User: The target is a CoA-binding protein from a Gemmatimonadota bacterium.

Target sequence: MGEVHHIAVVGLSRNLEKPARRVPSYLAAKGYDVIPVNPNAERLLGRVSSPNLESVKGTIDLVLIFRPDADAGSLIEQAVHHPEKPAIWLQTGIRSVPEVDAARAEGRTVVQDLCIFRVHRALMD

Starting nanobody sequence: QVQLQESGGGLVQAGGSLRLSCAASGHTKKLLNLGWFRQAPGKEREFVGAIQLIDDSTSYADSVKDRFTISRDNAKNTVYLEMNNLKPEDTAVYYCAARYGLRGTYNSPENYHYWGQGTQVTVSS

Computed backbone of the complex, before any changes:
């Protein structure tokens, strides 16, 4: 986690009560470059929001996904083919599709159904 | 600074088994993967398998799938490679390696930051 700097967050929420807002806010407060990806917002967390993952410019170390299972497979495939080869993280309650297995077979780091906030807290303890 | 120490290599008959160990020490909290690679004389270093330290998920090269198993002991910062049904073509120096970057692939040796000295495995006919 300390070596990660640029995090593209797909499905970052405007709603302050949702994990999809609270977890990225925690990461931003810890100094990570949180890049919001949400087509329905112009700005999030003081940053210009990208409409989709493909339009994010620059370095991406990690793609953090808060989208439902039905959307996750396409997002995993987009991240696998991204030239920066970022790691892929599916938040709590977002589970494996065949795309997780395929991404791992290509040597890509994929985490699913695990809260990055809890992992980060455990590493910083 | 991370130091890796392999052990458990040796001479074994075809069809036999060995267990290799990789003990990690130093600043290990940020490590993402521990991987096993091997190099036979005159060949390039090839991927054998890896474990993702966040969730213990494992991946293997096709040539060793179903014969080799990676596991770890979190309390001892040690990763094991259990090799079963060994064949003469498994003869190689086996290297343990560690990485902390999230980008790239865990099956590529250029993405690994720390390497052990290697342990010889020789499988006789």

Nothing here comes from an assay; all structures and effects on binding are model predictions.

Assess whether the binder swap Ser59Ala damages binding.

Reply: It doesn't; predicted binding is stable. Ser59 in CDR2 only grazes the target's Arg104, and alanine makes no lasting contact, so little seems to be at stake. The starting design remains the current lead.

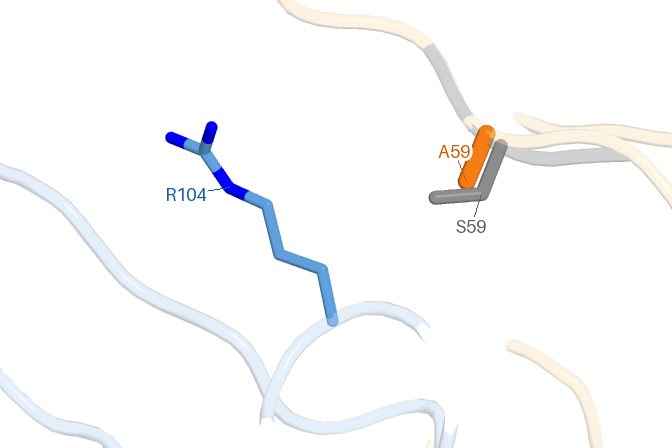
Ser59Ala beside target Arg104, with the old side chain gray, the new one orange and the target blue. Here and below, any dashes link polar atoms that lie close in one sampled model; the text goes by what most predictions agree on, which may be fewer bonds.

User: Is Ile54Trp an upgrade over the current lead?

Reply: No, it's a predicted downgrade. Ile54 in CDR2 rests against the target's Trp89. Tryptophan instead meets target Thr109, Val111 and Val119. Despite gains elsewhere, binder Gln52 loses its hydrogen bond to the target's Val110 backbone, and binder Asp55 its salt bridge to target Arg104. The bulky ring probably displaces the loop.

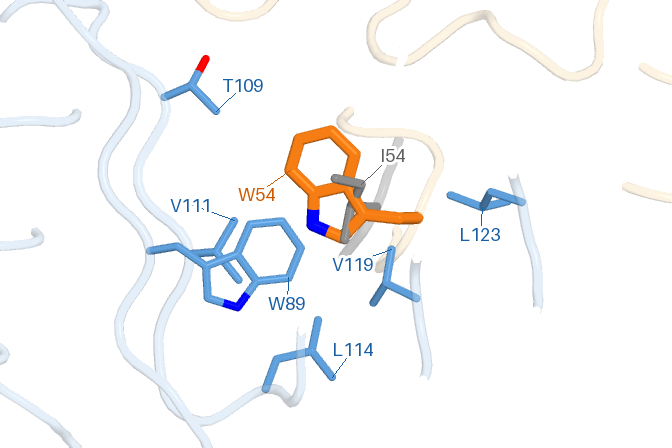
Ile54Trp with target Trp89, Thr109, Val111 and Val119.

User: Classify binding after Arg103Ser as increased, decreased or unchanged.

Reply: Essentially unchanged, in the model. Arg103 in CDR3 forms salt bridges with the target's Asp61 and Glu84 and touches its Lys85, while serine only touches Asp61. The contacts don't explain why that loss is tolerated. Arginine stays.

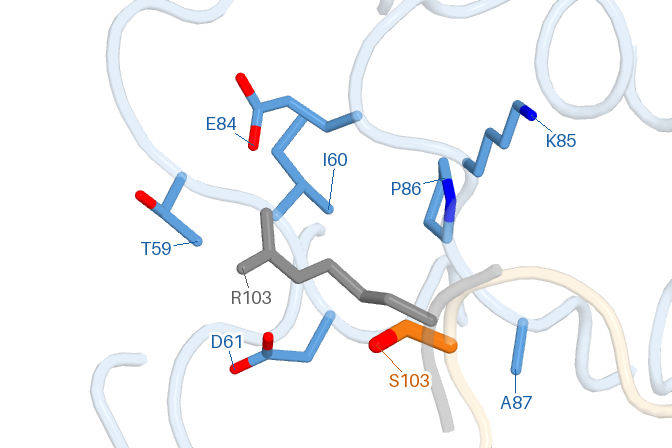
Arg103Ser with target Asp61, Glu84 and Lys85.

User: Does Tyr106Phe help or hurt?

Reply: It helps predicted binding greatly. This CDR3 residue gives up a hydrogen bond to the target's Arg104 backbone and packs against that residue instead, keeping its contacts with target Gly107 and Arg108. Binder Leu102 also gains a backbone hydrogen bond with target Ala87. The ring may settle better without its hydroxyl. This candidate becomes the current lead.

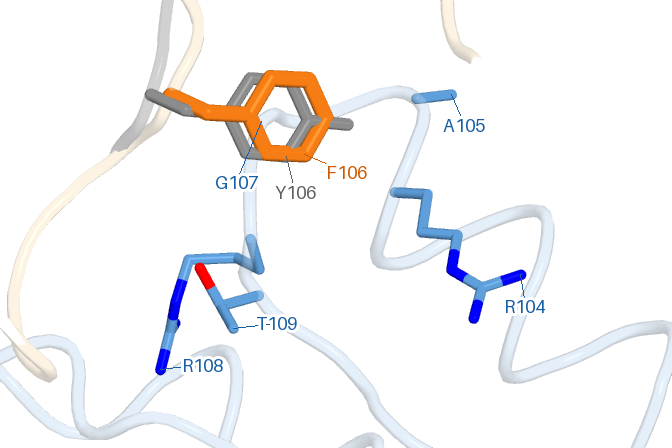
Tyr106Phe with target Arg104, Gly107 and Arg108.

User: Assess whether Phe106Gly damages binding.

Reply: It does; modelled binding suffers. Glycine keeps the backbone hydrogen bond with target Gly107, but the ring's packing against the target's Arg104, Gly107 and Arg108 disappears. That suggests the side chain contributes something the backbone cannot supply.

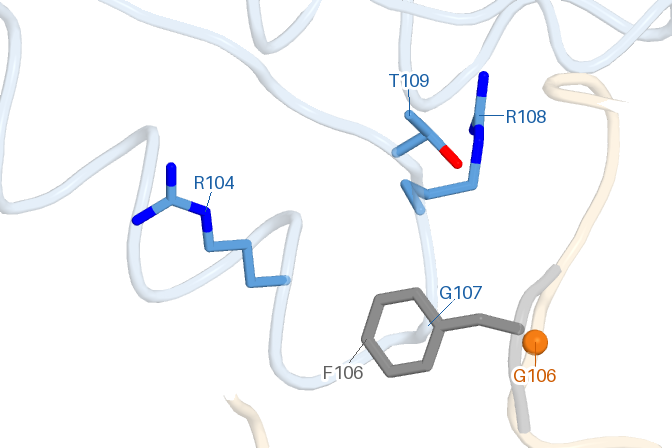
Phe106Gly with target Arg104, Gly107 and Arg108.

User: Is Lys29Trp an upgrade?

Reply: No, it's predicted to be a sideways move. Lys29 in CDR1 lies against target Leu123, whereas tryptophan finds no steady partner. That contact appears dispensable, and the current lead stands.

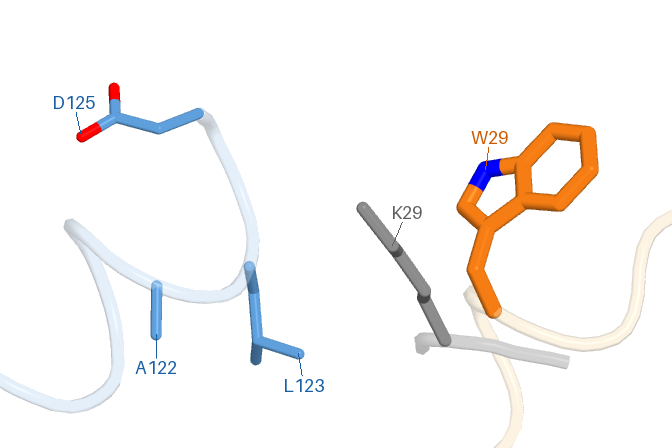
Lys29Trp with target Ala122, Leu123 and Asp125.

User: How would you classify the effect of Asp55Met on binding?

Reply: Decreased, by prediction. This CDR2 position trades its salt bridge with target Arg104 for packing against target Val111 and Gln112. A neutral side chain cannot balance arginine's charge, and the new packing apparently fails to compensate.

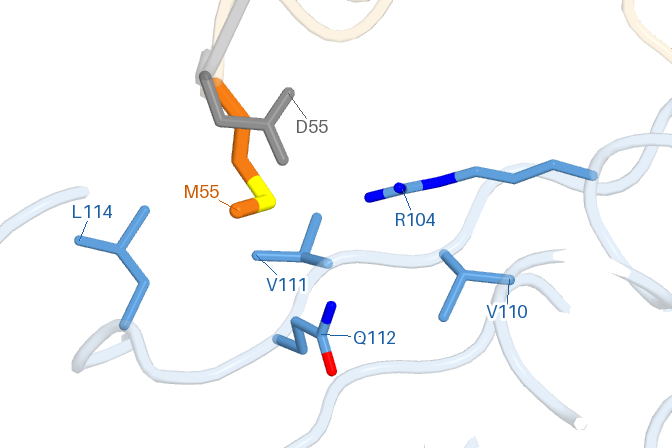
Asp55Met with target Arg104, Val111 and Gln112.

User: Does Lys29Arg help or hurt?

Reply: Neither, according to the model. Contact with target Leu123 gives way to a hydrogen bond with the target's Ala122 backbone. Lysine, tryptophan and arginine fare alike, suggesting a permissive position. The swap isn't carried forward.

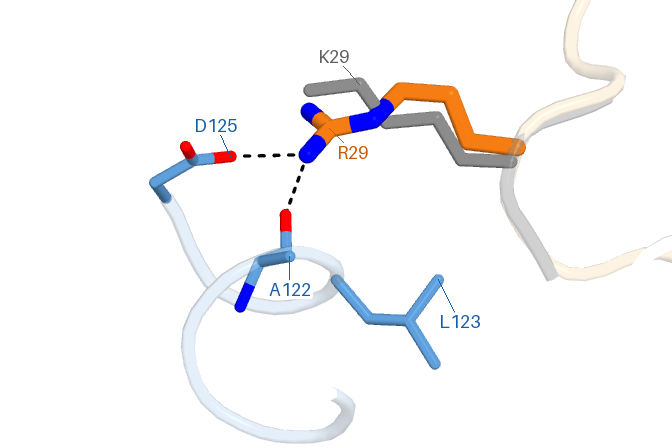
Lys29Arg with target Ala122, Leu123 and Asp125.

User: Assess whether Gly104Trp in the binder damages binding.

Reply: It doesn't; computed binding holds steady. Tryptophan preserves glycine's backbone hydrogen bond with target Lys85 and adds packing against that residue. There seems to be room for bulk but no net reward, so the current lead keeps glycine.

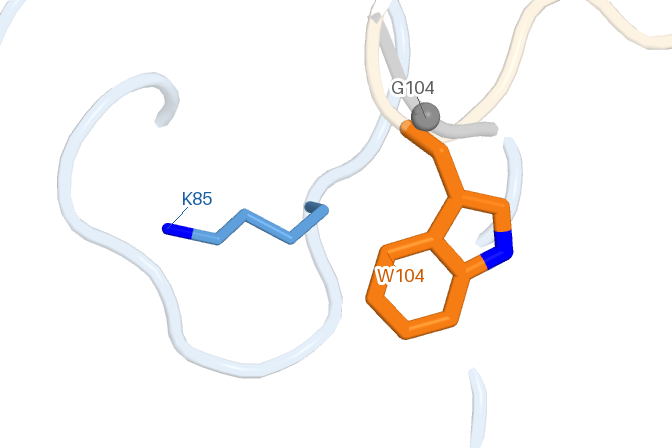
Gly104Trp with target Lys85.

User: Is Arg103Ser an upgrade now that the binder carries Phe106?

Reply: No, here it's a predicted downgrade. Serine again forfeits the salt bridges to target Asp61 and Glu84. This time binder Leu102 also loses the backbone bond to target Ala87 that arrived with Phe106. A swap's cost can evidently depend on the rest of the loop.

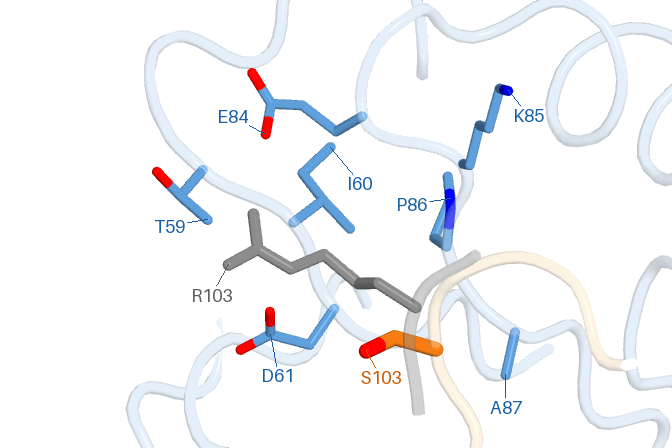
Arg103Ser with target Asp61, Glu84 and Ala87.

User: Is binding increased, decreased or unchanged with Arg103Asp?

Reply: Decreased, in the prediction. The salt bridges vanish, and aspartate puts a negative charge close to the target's Asp61. Repulsion probably replaces attraction at this acidic patch.

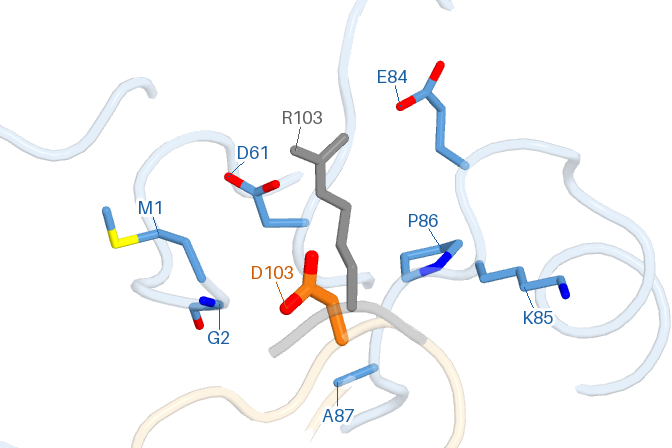
Arg103Asp with target Asp61, Glu84 and Lys85.

User: Does Phe106Ser help or hurt?

Reply: It hurts predicted binding badly. Serine hydrogen-bonds to the target's Gly107 backbone but loses the ring's packing, and binder Arg99 loses its hydrogen bond to target Thr109. Together with tyrosine and glycine, this suggests the site prefers a nonpolar ring and doesn't reward a hydroxyl.

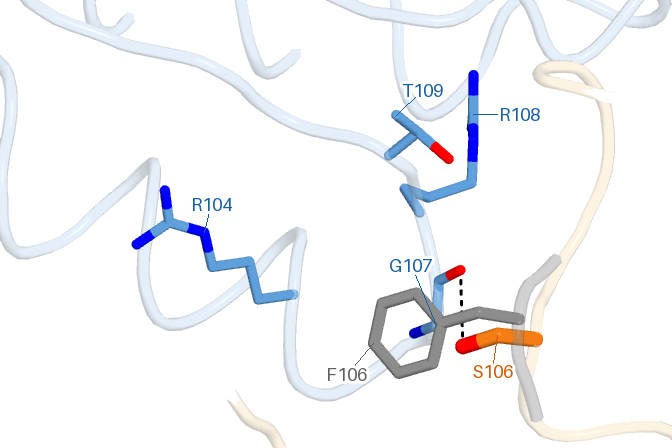
Phe106Ser with target Arg104, Gly107, Arg108 and Thr109.

User: Assess whether Arg103Tyr damages binding.

Reply: It does; binding is expected to suffer. Tyrosine leaves the target's Asp61, Glu84 and Lys85 to touch and hydrogen-bond with its Glu3. That neutral contact seems a poor substitute for paired charges.

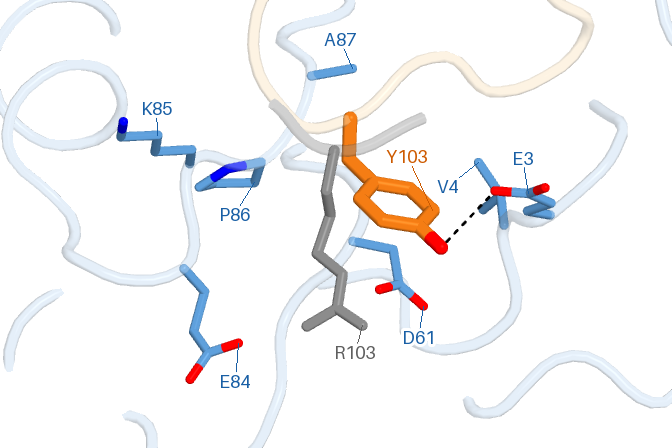
Arg103Tyr with target Glu3, Asp61 and Glu84.

User: Is Gln52Tyr an upgrade over the current lead?

Reply: No, it's a large predicted downgrade. Gln52 in CDR2 hydrogen-bonds to the target's Val110 backbone. With tyrosine, the model cannot place the binder reliably, so there are no new contacts to interpret. The ring may be too big, but that is conjecture.

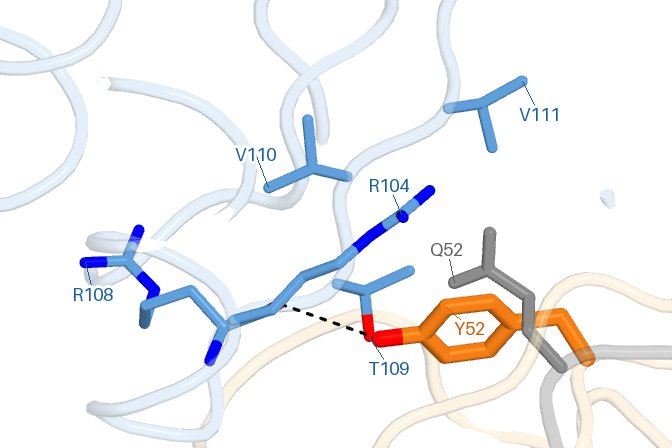
Gln52Tyr with target Thr109, Val110 and Val111.

User: Classify the effect of Gln52Ile on binding.

Reply: Increased, as modelled. Isoleucine exchanges the hydrogen bond to target Val110 for packing against target Thr109. Binder Tyr100 gains contact with the target's Gly2 and Glu3, including a backbone hydrogen bond, although binder Arg99 loses its bond to target Thr109. A compact hydrophobic group may suit this surface better than polar glutamine or bulky tyrosine. This candidate, which retains Phe106, becomes the current lead.

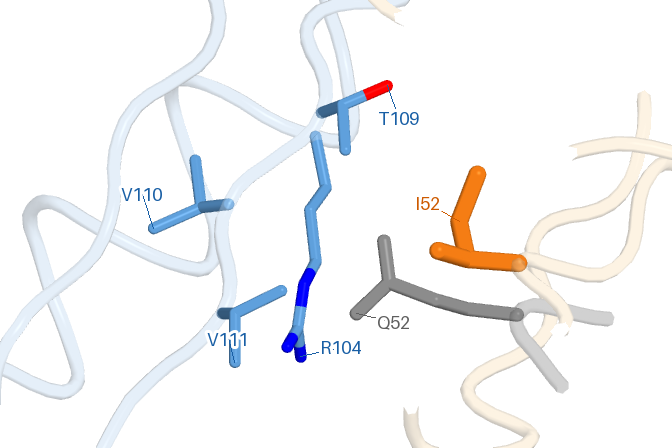
Gln52Ile with target Thr109, Val110 and Val111.

User: With Ile52 in the binder, does Arg103Tyr help or hurt?

Reply: It hurts, the model predicts. Arginine's salt bridges with target Asp61 and Glu84 give way to glancing contacts, and binder Tyr100 loses its backbone bond with target Glu3. The missing positive charge is again a likely cause, and the swap is dropped.

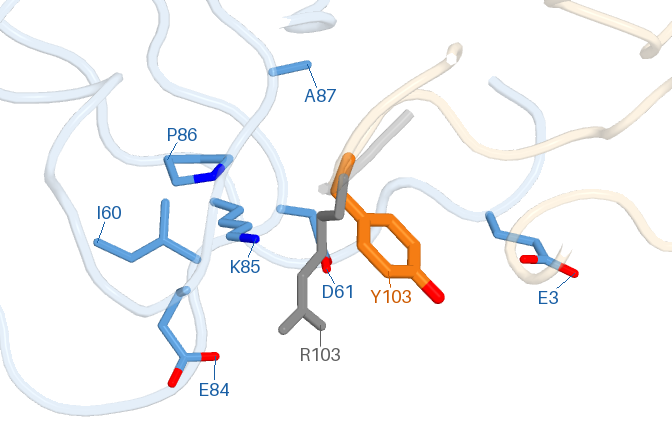
Arg103Tyr with target Glu3, Asp61, Glu84 and Lys85.

User: Which design comes out best overall?

Reply: The one carrying Gln52Ile/Tyr106Phe, which is predicted to bind far better than the start and has a confidently modelled interface.

Its sequence: QVQLQESGGGLVQAGGSLRLSCAASGHTKKLLNLGWFRQAPGKEREFVGAIILIDDSTSYADSVKDRFTISRDNAKNTVYLEMNNLKPEDTAVYYCAARYGLRGTFNSPENYHYWGQGTQVTVSS

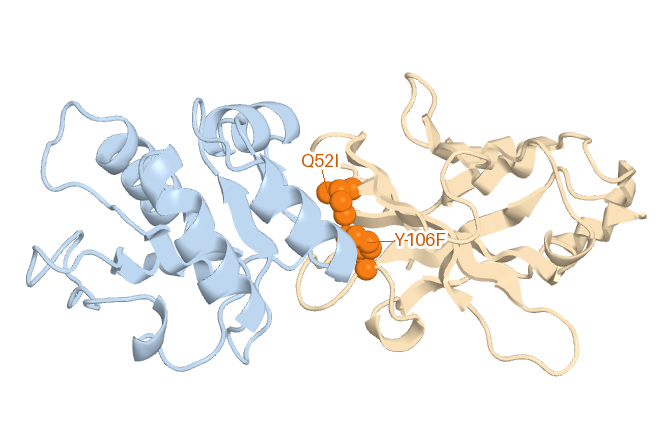
The whole final complex, with the target pale blue, the binder pale orange and the Gln52Ile/Tyr106Phe side chains as orange spheres.

User: What does this target want from a binder?

Reply: The predictions favor well-fitted nonpolar side chains alongside complementary charges, mainly in CDR2 and CDR3. Binder position 106 does best with phenylalanine, lying against the target's Arg104 and its Gly107 to Thr109 loop. Isoleucine suits binder position 52, against target Thr109, and position 54, against target Trp89 and Val119.

For charge, they favor binder Asp55 opposite target Arg104, and binder Arg103 opposite target Asp61 and Glu84. Backbone hydrogen bonds also link binder Tyr100, Gly104 and Phe106 to target Glu3, Lys85 and Gly107, respectively.

Binder positions 29, 59 and 104 tolerate the swaps tried without benefiting. The predictions argue against large aromatics at binder positions 52 and 54, tiny or hydroxyl-bearing residues at 106, and giving up the charge at 55 or 103.